# Variants of an antibody Fv against the sulfur carrier protein ThiS

The target was the sulfur carrier protein ThiS from Actinomycetota: MTALDTFVNGAPRRLETPLPVDALVADLVPAFAADRTARGIAVAVNDAVVPRSAWASTAVLPGDRVEIVGAVQGG

The starting Fv, numbered sequentially along each chain, was: VH: QITLKESGPTLVKPTQTLTLTCTVSGFSLTEYFVNWIRQPPGKALEWLGVILSDFKKVYNAAFMSRLTITKDNSKNQVVLTMNNMDPVDTATYYCARMINEDDFFGIDYWGQGTLVTVSS VL: DIQMTQSPSSLSASVGDRVTITCKASQDVEIDLAWYQQKPGKAPKLLIYDATTRETGVPDRFSGSGYGTDFTFTISSLQPEDIATYFCQQYWDMPLTFGQGTKLEIK

Predicted starting complex, target first:
């Protein structure tokens, strides 16, 4: 079966396995990787906000569109 | 100098689609994000969503099945569309600017708001 | 969603009184809390952000305190022009959520 690309902030990203949202944020947001209480980060999956309390329990799947919003994104 | 102003119908019948336009001045929609927020009479404010770009939106999951937010940077406009209106959707609707700096997701400027009544 | 519970719902006080309004978050929001003033027929105005920092131009009689889940907004000496509804907002997480407001009146 051909896996669909996942998109993160508009850029394609190939996932071989489902990835928890908090792992994705840690990979892309250095402030969060250094400190899991870093402020000013929000996540949407397919346009719906995922609350921070759900990041560890929400999986990013092939074909998902993920938007990570925050000051780190571009200042 | 910074202003946001909501415009559109003040009365909508149940099942109809609401369209509101937020016209902004004093800042660029390429630099700041605009939220839609509403306040039902006698109740707390409810955040509806924010638009980042034409293809990047963050919606409150409770409303996303009926909600579309679009923007036109050259016209300084952000448009809210909400389908299948019901009397419980009666509220004052605000557009509001999100601060895009210093880890602050707060709102620094609000429009005056427009009351939308959903009634037969 | 983080629920914000504000008390009291309404408050009547005399000019010169110390006024205290509280806001409780259902989850830890650290310092990511703002207080707004809304006068009748007007847009809300930001008074306090990051729990304790006054916005530019806000008089010293307005202050905020708290951390985590329990927050307090204080007017040290009530003035006639302070008649308004006051509400808190957390911005630790989205959806952004708001207290139901406290209507402040002069008796």
């Amino acid at each position: 079966m051909t896996a669909l690309d996942t998109f993160v902030n508009g850029a394609p990203r190939r996932l071989e396995t489902p990835l928890p949202v908090d792992a994705l944020v840690a990979d892309l947001v250095p402030a969060f990787a250094a400190d899991r209480t870093a402020r000013g980060i929000a996540v949407a999956v397919n346009d719906a906000v995922v609350p921070r309390s759900a990041w560890a329990s929400t999986a990013v799947l092939p074909g998902d569109r993920v938007e990570i919003v925050g000051a780190v994104q571009g200042g | 100098q910074i202003t946001l102003k909501e415009s559109g119908p003040t009365l909508v019948k149940p099942t109809q689609t609401l369209t509101l336009t937020c016209t902004v001045s004093g800042f660029s929609l390429t630099e700041y994000f605009v939220n839609w927020i509403r306040q039902p009479p006698g109740k707390a404010l409810e955040w509806l969503g924010v638009i980042l770009s034409d293809f990047k939106k963050v919606y409150n999951a409770a409303f996303m099945s009926r909600l579309t937010i679009t923007k036109d940077n050259s016209k300084n406009q952000v448009v809210l569309t909400m389908n299948n209106m019901d009397p419980v959707d009666t509220a004052t609707y605000y557009c509001a600017r999100m601060i895009n700096e210093d880890d602050f997701f707060g709102i620094d400027y609000w429009g005056q708001g427009t009351l939308v009544t959903v009634s037969s | 969603d983080i629920q914000m519970t504000q008390s009291p719902s309404s408050l009547s006080a005399s000019v010169g009184d110390r006024v205290t309004i509280t806001c409780k978050a259902s989850q830890d929001v650290e310092i990511d809390l703002a207080w707004y003033q809304q006068k009748p027929g007007k847009a809300p105005k930001l008074l306090i952000y990051d729990a304790t920092t006054r916005e530019t131009g806000v008089p010293d009689r307005f202050s905020g305190s708290g951390y985590g889940t329990d927050f307090t907004f204080t007017i040290s000496s009530l003035q006639p022009e302070d008649i308004a509804t006051y509400f808190c907002q957390q911005y630790w997480d989205m959806p952004l959520t708001f207290g139901q407001g406290t209507k402040l009146e002069i008796k």

All structures and effects described here were computed predictions, not measurements.

1. As long as heavy-chain V58S was included, the Fv was predicted to fall far short of the starting design, which served as the baseline. Val58, in CDR-H2, had rested against Ala44 and Val49 of the target, whereas the serine variant could not be placed on ThiS with confidence. Serine is smaller than valine and polar, so it probably left this hydrophobic patch poorly covered and brought a hydroxyl group to a surface ill suited to it. The edit was dropped.

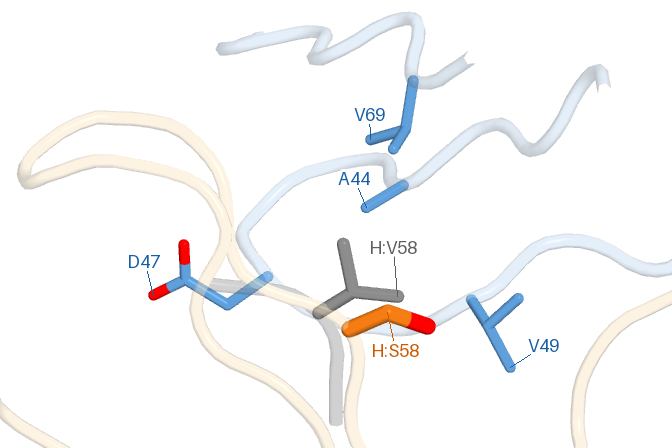
Heavy-chain V58S is overlaid on the baseline pose, with the old side chain in gray, the new one in orange, and target Ala44, Asp47, Val49 and Val69 in blue. Here and below, any dashes link polar atoms that lie close in one sampled model; the description keeps to bonds found in a majority of the models.

2. With heavy-chain K56Y, the predicted hold on the target loosened greatly. Lys56 of CDR-H2 had lain against target Asn9 and Glu67, and no reliable arrangement of the complex emerged after the edit. A flexible, positively charged side chain plausibly suited these polar and acidic neighbours better than a bulky, neutral ring. Lysine was retained.

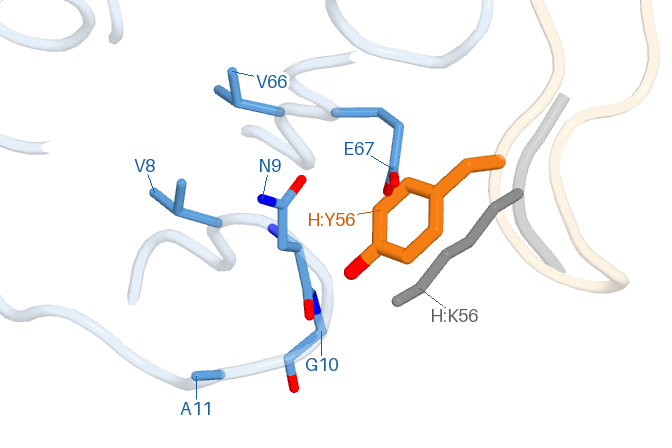
Heavy-chain K56Y is superimposed on the baseline pose near target Asn9, Gly10, Val66 and Glu67.

3. Under light-chain M94I, modelled binding was far worse. Met94, in CDR-L3, had contacted target Ala42, but the position of the isoleucine variant was uncertain. Both residues are hydrophobic and similar in size, which suggested that shape was responsible. Methionine is slender and flexible, while isoleucine branches at its beta carbon and carries its bulk close to the backbone. The baseline kept methionine.

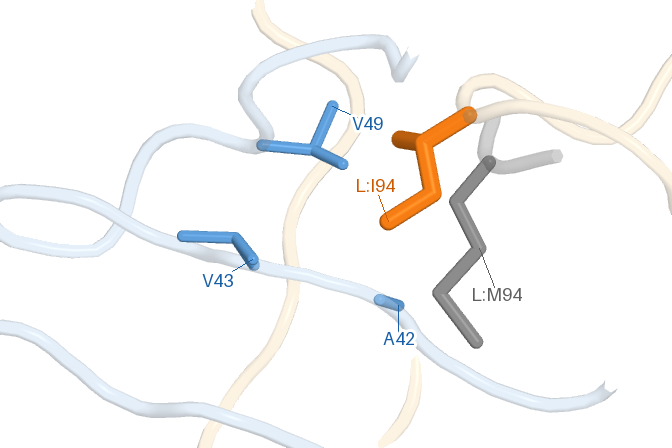
Light-chain M94I is placed on the baseline pose beside target Ala42, Val43 and Val49.

4. As long as heavy-chain K56H and V58M and light-chain D93W were present, the Fv was expected to underperform the baseline by a wide margin. The heavy-chain edits replaced the lysine beside target Asn9 and Glu67 and the valine on target Ala44 and Val49. Light-chain Asp93 had touched target Pro51 and Arg52 and formed a hydrogen bond to the Arg52 backbone, a role that a large indole ring was unlikely to fill. The variant yielded no dependable contacts, and the loss could not be assigned to any one edit. All three were discarded.

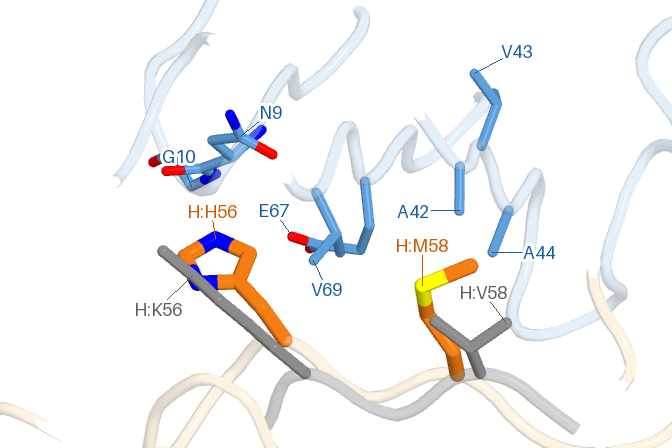
Heavy-chain V58M and K56H are shown with target Asn9, Ala42, Ala44, Glu67 and Val69.

5. With light-chain I31V, the computed hold on the target was about the same. Ile31 of CDR-L1 had leaned on target Arg39, and valine, one carbon smaller, only grazed it. Meanwhile heavy-chain Phe104 came into contact with the same arginine, which may have made up the difference. Close packing from light-chain position 31 therefore seemed dispensable. The edit offered no clear gain and was not carried forward.

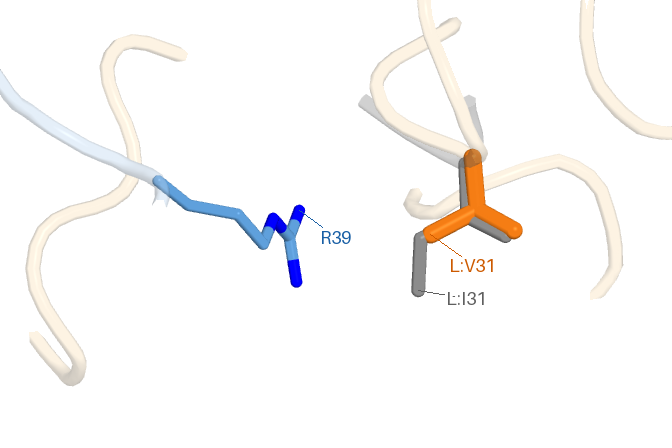
Light-chain I31V is shown next to target Arg39.

6. Under light-chain Y91L, predicted binding was much poorer. Tyr91 of CDR-L3 had made only glancing contact with target Arg39, yet the leucine variant had no well-defined position on the target. So slight a contact did not explain the result. The aromatic ring may have supported the neighbouring loops of the antibody, although this was not shown. Tyrosine stayed.

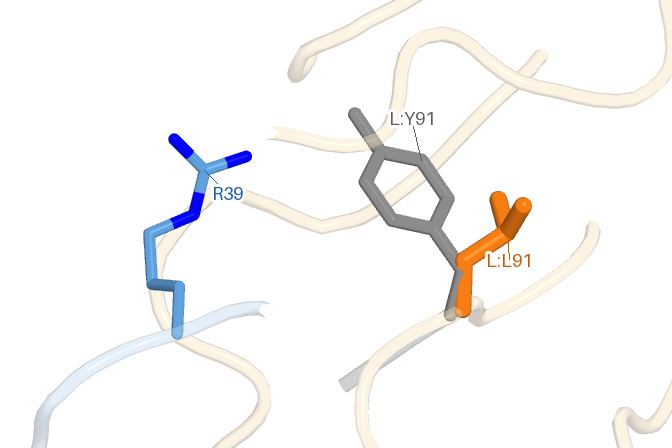
Light-chain Y91L is overlaid on the baseline pose with target Arg39.

7. As long as it carried heavy-chain V58P, Y59D and N100T, the Fv was predicted to trail far behind the baseline. Next to the hydrophobic contact made by Val58, Tyr59 had formed backbone-to-backbone hydrogen bonds with target Asp47 and Val49 and had also rested on Asp47. Asn100 of CDR-H3 had merely brushed target Gly75. The new complex was too uncertain to interpret. Proline could have distorted the hydrogen-bonded backbone, and aspartate could have been repelled by target Asp47, but the trial did not separate these possibilities. None of the edits was kept.

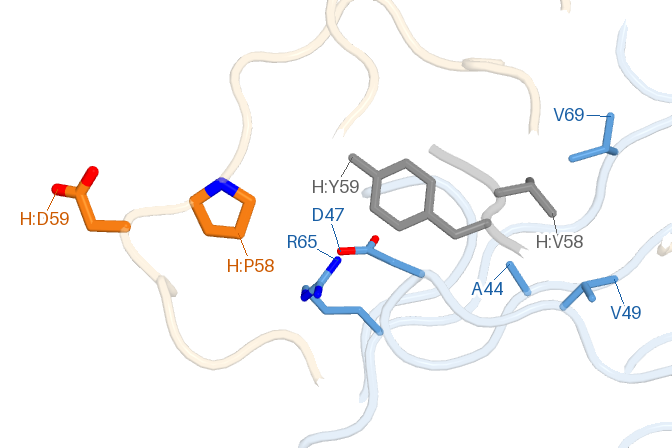
Heavy-chain V58P and Y59D are superimposed on the baseline pose among target Ala44, Asp47, Val49, Arg65 and Val69.

8. With heavy-chain F55W, Y59W and N100R, the modelled grip on ThiS weakened sharply. Phe55 had made no consistent contact and Asn100 had scarcely reached target Gly75, so only Tyr59, paired with target Asp47 and Val49, had been firmly engaged. The variant could not be positioned reliably. Tryptophan can make the same backbone bonds as tyrosine, but all three edits added bulk, and any of them might have disturbed the loops. The baseline was left as it was.

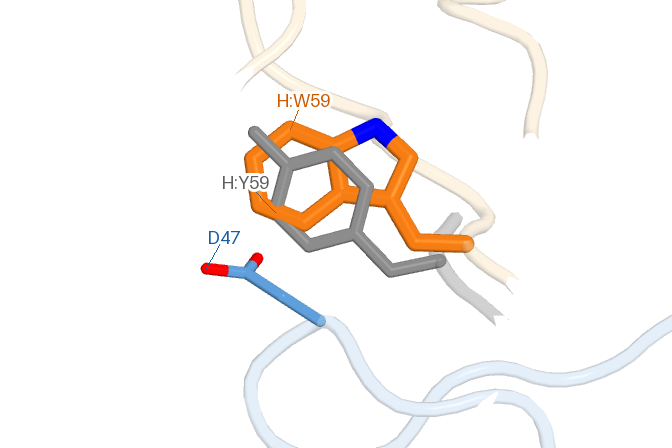
Heavy-chain Y59W is placed on the baseline pose next to target Asp47.

9. Under heavy-chain L52W, predicted binding was essentially unaffected. Leu52 of CDR-H2 had sat against target Val69, and tryptophan did the same, while elsewhere light-chain Ile31 lost its packing against target Arg39. The site apparently had room for a larger hydrophobic side chain, but the extra bulk reached no new partner. Leucine remained in the baseline.

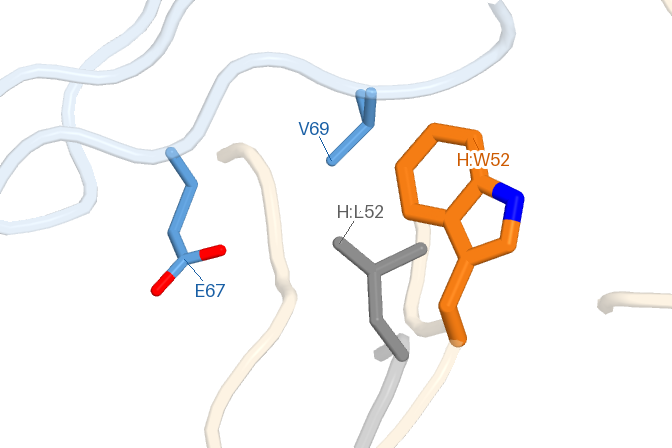
Heavy-chain L52W is shown with target Glu67 and Val69.

10. As long as heavy-chain K56Q and F105Y and light-chain D32Q were included, the Fv was expected to bind far less well than the baseline. Phe105 of CDR-H3 had nestled among target Gly40, Ile41, Ala42 and Val69, a largely nonpolar site where an added hydroxyl might be hard to accommodate. Light-chain Asp32 had formed a salt bridge with target Arg39, which neutral glutamine cannot do, and K56Q removed the positive charge near target Glu67. No trustworthy placement was obtained, and any of these changes could have contributed. The set was rejected.

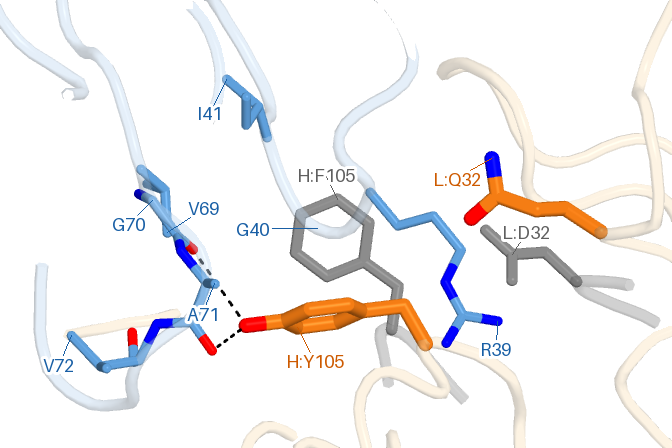
Heavy-chain F105Y and light-chain D32Q appear with target Arg39, Gly40, Ile41 and Val69.

11. With heavy-chain V58Y and light-chain E30R and D32N, the predicted hold became much looser. Tyrosine put a large ring where valine had met target Ala44 and Val49. In CDR-L1, Glu30 had lightly touched target Thr37, and Asp32 had paired with target Arg39. The two light-chain edits removed two negative charges and added a positive one, which plausibly made the loop a poorer partner for that arginine. With the binding geometry unresolved, crowding and charge could not be told apart. The edits were set aside.

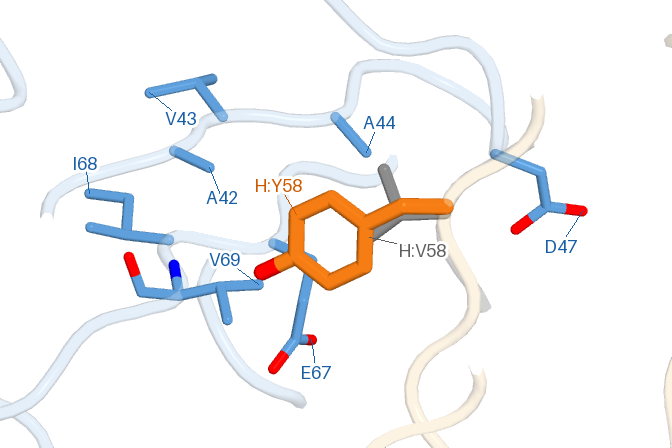
Heavy-chain V58Y is overlaid on the baseline pose near target Ala42, Ala44, Asp47, Glu67 and Val69.

12. Under heavy-chain L52R and light-chain D32Y and W92F, computed binding was far worse. The first edit put a charge where leucine had met the hydrophobic target Val69, and the second removed a carboxylate that had paired with target Arg39. The third shrank the CDR-L3 ring that had spanned target Thr37, Arg39 and Arg52. Each was a plausible cost, but none was isolated, and the prediction settled on no clear binding mode. The baseline stood.

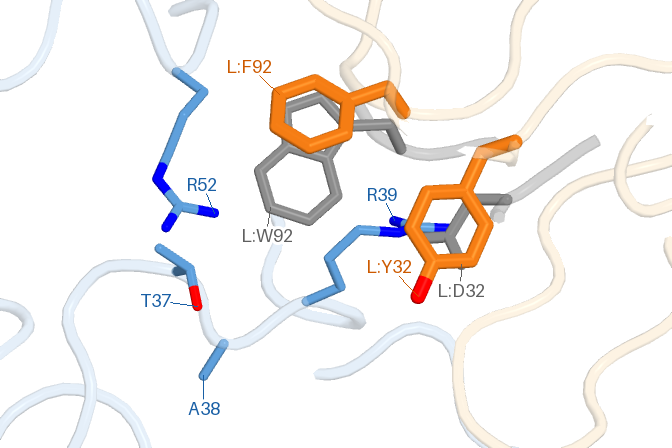
Light-chain W92F and D32Y are shown with target Thr37, Ala38, Arg39 and Arg52.

13. As long as heavy-chain Y59H and light-chain W92S and D93S were in place, the Fv was predicted to fall well below the baseline, a large loss. Light-chain Trp92 and Asp93 had together covered target Thr37, Arg39, Pro51 and Arg52, and two small serines probably could not replace that surface. Histidine also changed the heavy-chain ring that had lain on target Asp47, so the light-chain edits could not be blamed alone. The new contacts were undetermined, and the edits were dropped.

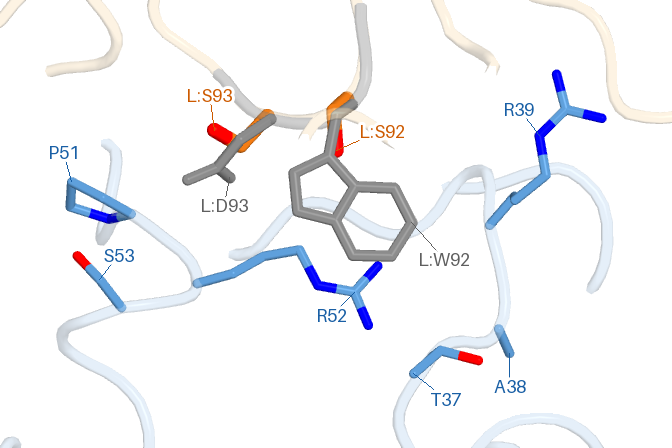
Light-chain W92S and D93S are superimposed on the baseline pose with target Thr37, Arg39, Pro51 and Arg52.

14. With light-chain M94T, the modelled hold on the target slackened greatly. Methionine had reached target Ala42, whereas the threonine variant found no convincing fit. Threonine is shorter and more polar, and it shares the beta branch of the isoleucine in trial 3. Together, the two single edits suggested that this position needed the reach and flexibility of an unbranched chain. Methionine was again retained.

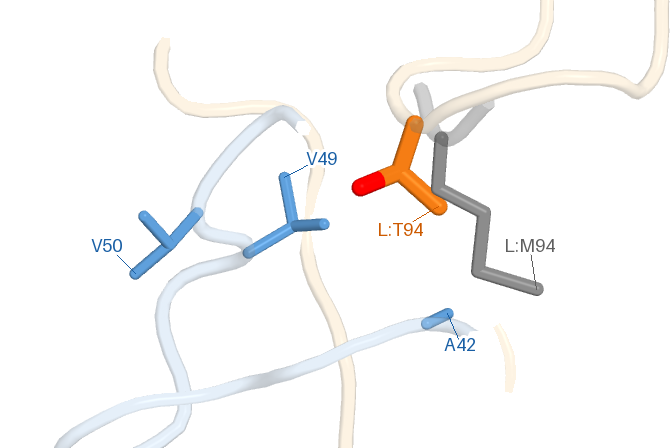
Light-chain M94T is placed on the baseline pose beside target Ala42, Val49 and Val50.

15. Under heavy-chain K56L, binding was predicted to be much weaker. Leucine offered a hydrocarbon surface where lysine had met target Asn9 and Glu67, but the resulting complex could not be modelled with confidence. Since both an aromatic and an aliphatic replacement had now fared poorly on their own, the length or charged tip of lysine probably mattered at this polar site. The edit was not adopted.

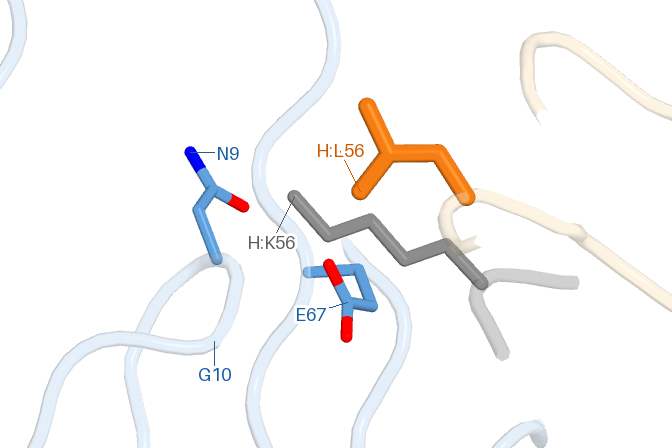
Heavy-chain K56L is overlaid on the baseline pose with target Asn9, Gly10 and Glu67.

16. As long as heavy-chain V58L was included, the Fv was predicted to outbind the baseline by a wide margin. Leucine preserved the contacts of valine with target Ala44 and Val49 and extended to target Val69. Heavy-chain Trp47, in the framework, also gained a contact with target Val49. One additional carbon apparently filled the hydrophobic patch more completely, consistent with the opposite effect of the small, polar serine in trial 1. This variant became the baseline.

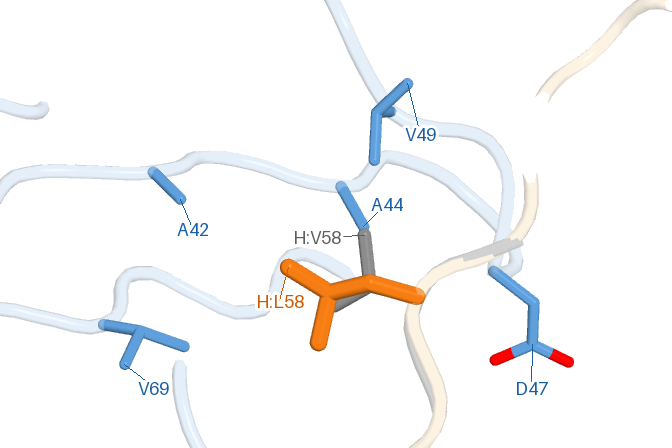
Heavy-chain V58L is shown among target Ala42, Ala44, Asp47, Val49 and Val69.

17. With heavy-chain N100Y and F104R and light-chain E30Y added to the V58L baseline, the predicted hold tightened. Neither Asn100 nor Phe104 had made a consistent target contact in that baseline. Heavy-chain Tyr100 now lay against target Gly40 and Val69 and formed a hydrogen bond to the Gly40 backbone. Heavy-chain Arg104 ran alongside target Arg39, bringing two positive charges close together, a cost that nearby antibody aspartates may have softened. Light-chain Tyr30 rested on target Thr37, which glutamate had only skimmed. The added packing and hydrogen bond plausibly explained the gain, although no single edit could be credited. All three were kept.

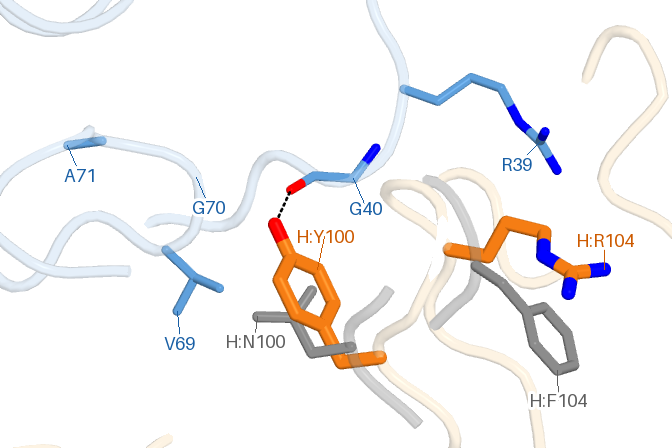
Heavy-chain N100Y and F104R are shown with target Arg39, Gly40, Val69, Gly70 and Ala71.

The best design combined heavy-chain V58L, N100Y and F104R with light-chain E30Y. Its interface was modelled with confidence, and it was predicted to bind far better than the starting Fv. Its sequence was: VH: QITLKESGPTLVKPTQTLTLTCTVSGFSLTEYFVNWIRQPPGKALEWLGVILSDFKKLYNAAFMSRLTITKDNSKNQVVLTMNNMDPVDTATYYCARMIYEDDRFGIDYWGQGTLVTVSS VL: DIQMTQSPSSLSASVGDRVTITCKASQDVYIDLAWYQQKPGKAPKLLIYDATTRETGVPDRFSGSGYGTDFTFTISSLQPEDIATYFCQQYWDMPLTFGQGTKLEIK

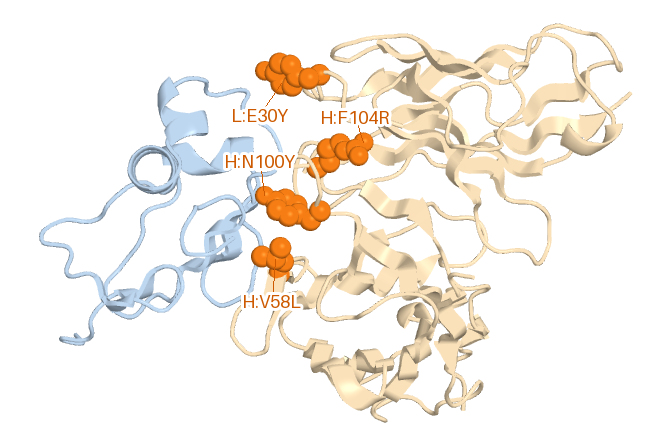
The final complex is shown with the target in pale blue, the Fv in pale orange and the side chains that differ from the start as orange spheres.

The predictions favored a binder that covered the hydrophobic strand residues Ala42, Ala44 and Val69 of ThiS, together with its nearby Val49, using nonpolar side chains of suitable shape. Leucine at heavy-chain position 58 was the one individually demonstrated gain. Heavy-chain Phe105 and the unbranched light-chain Met94 shared this surface, and heavy-chain position 52 accepted either leucine or tryptophan. Beside it, the predictions favored heavy-chain Lys56 next to target Glu67, and the best design kept the backbone pairing of heavy-chain Tyr59 with target Asp47 and Val49.

Around the target loop from Thr37 to Gly40, the favored design combined acidic and aromatic residues. Light-chain Asp32 and Asp50 formed salt bridges with target Arg39, while light-chain Tyr30 and Trp92 and heavy-chain Tyr100 covered the loop, and light-chain Asp93 bonded to the backbone of target Arg52 nearby. These roles rested on modelled contacts and combined edits, so they were less certain.

The predictions argued most directly against serine at heavy-chain position 58, tyrosine or leucine at heavy-chain position 56, beta-branched residues at light-chain position 94, and leucine in place of light-chain Tyr91, despite its slight contact with the target. Every combination that replaced heavy-chain Tyr59 or light-chain Asp32, Trp92 or Asp93 was also strongly disfavored.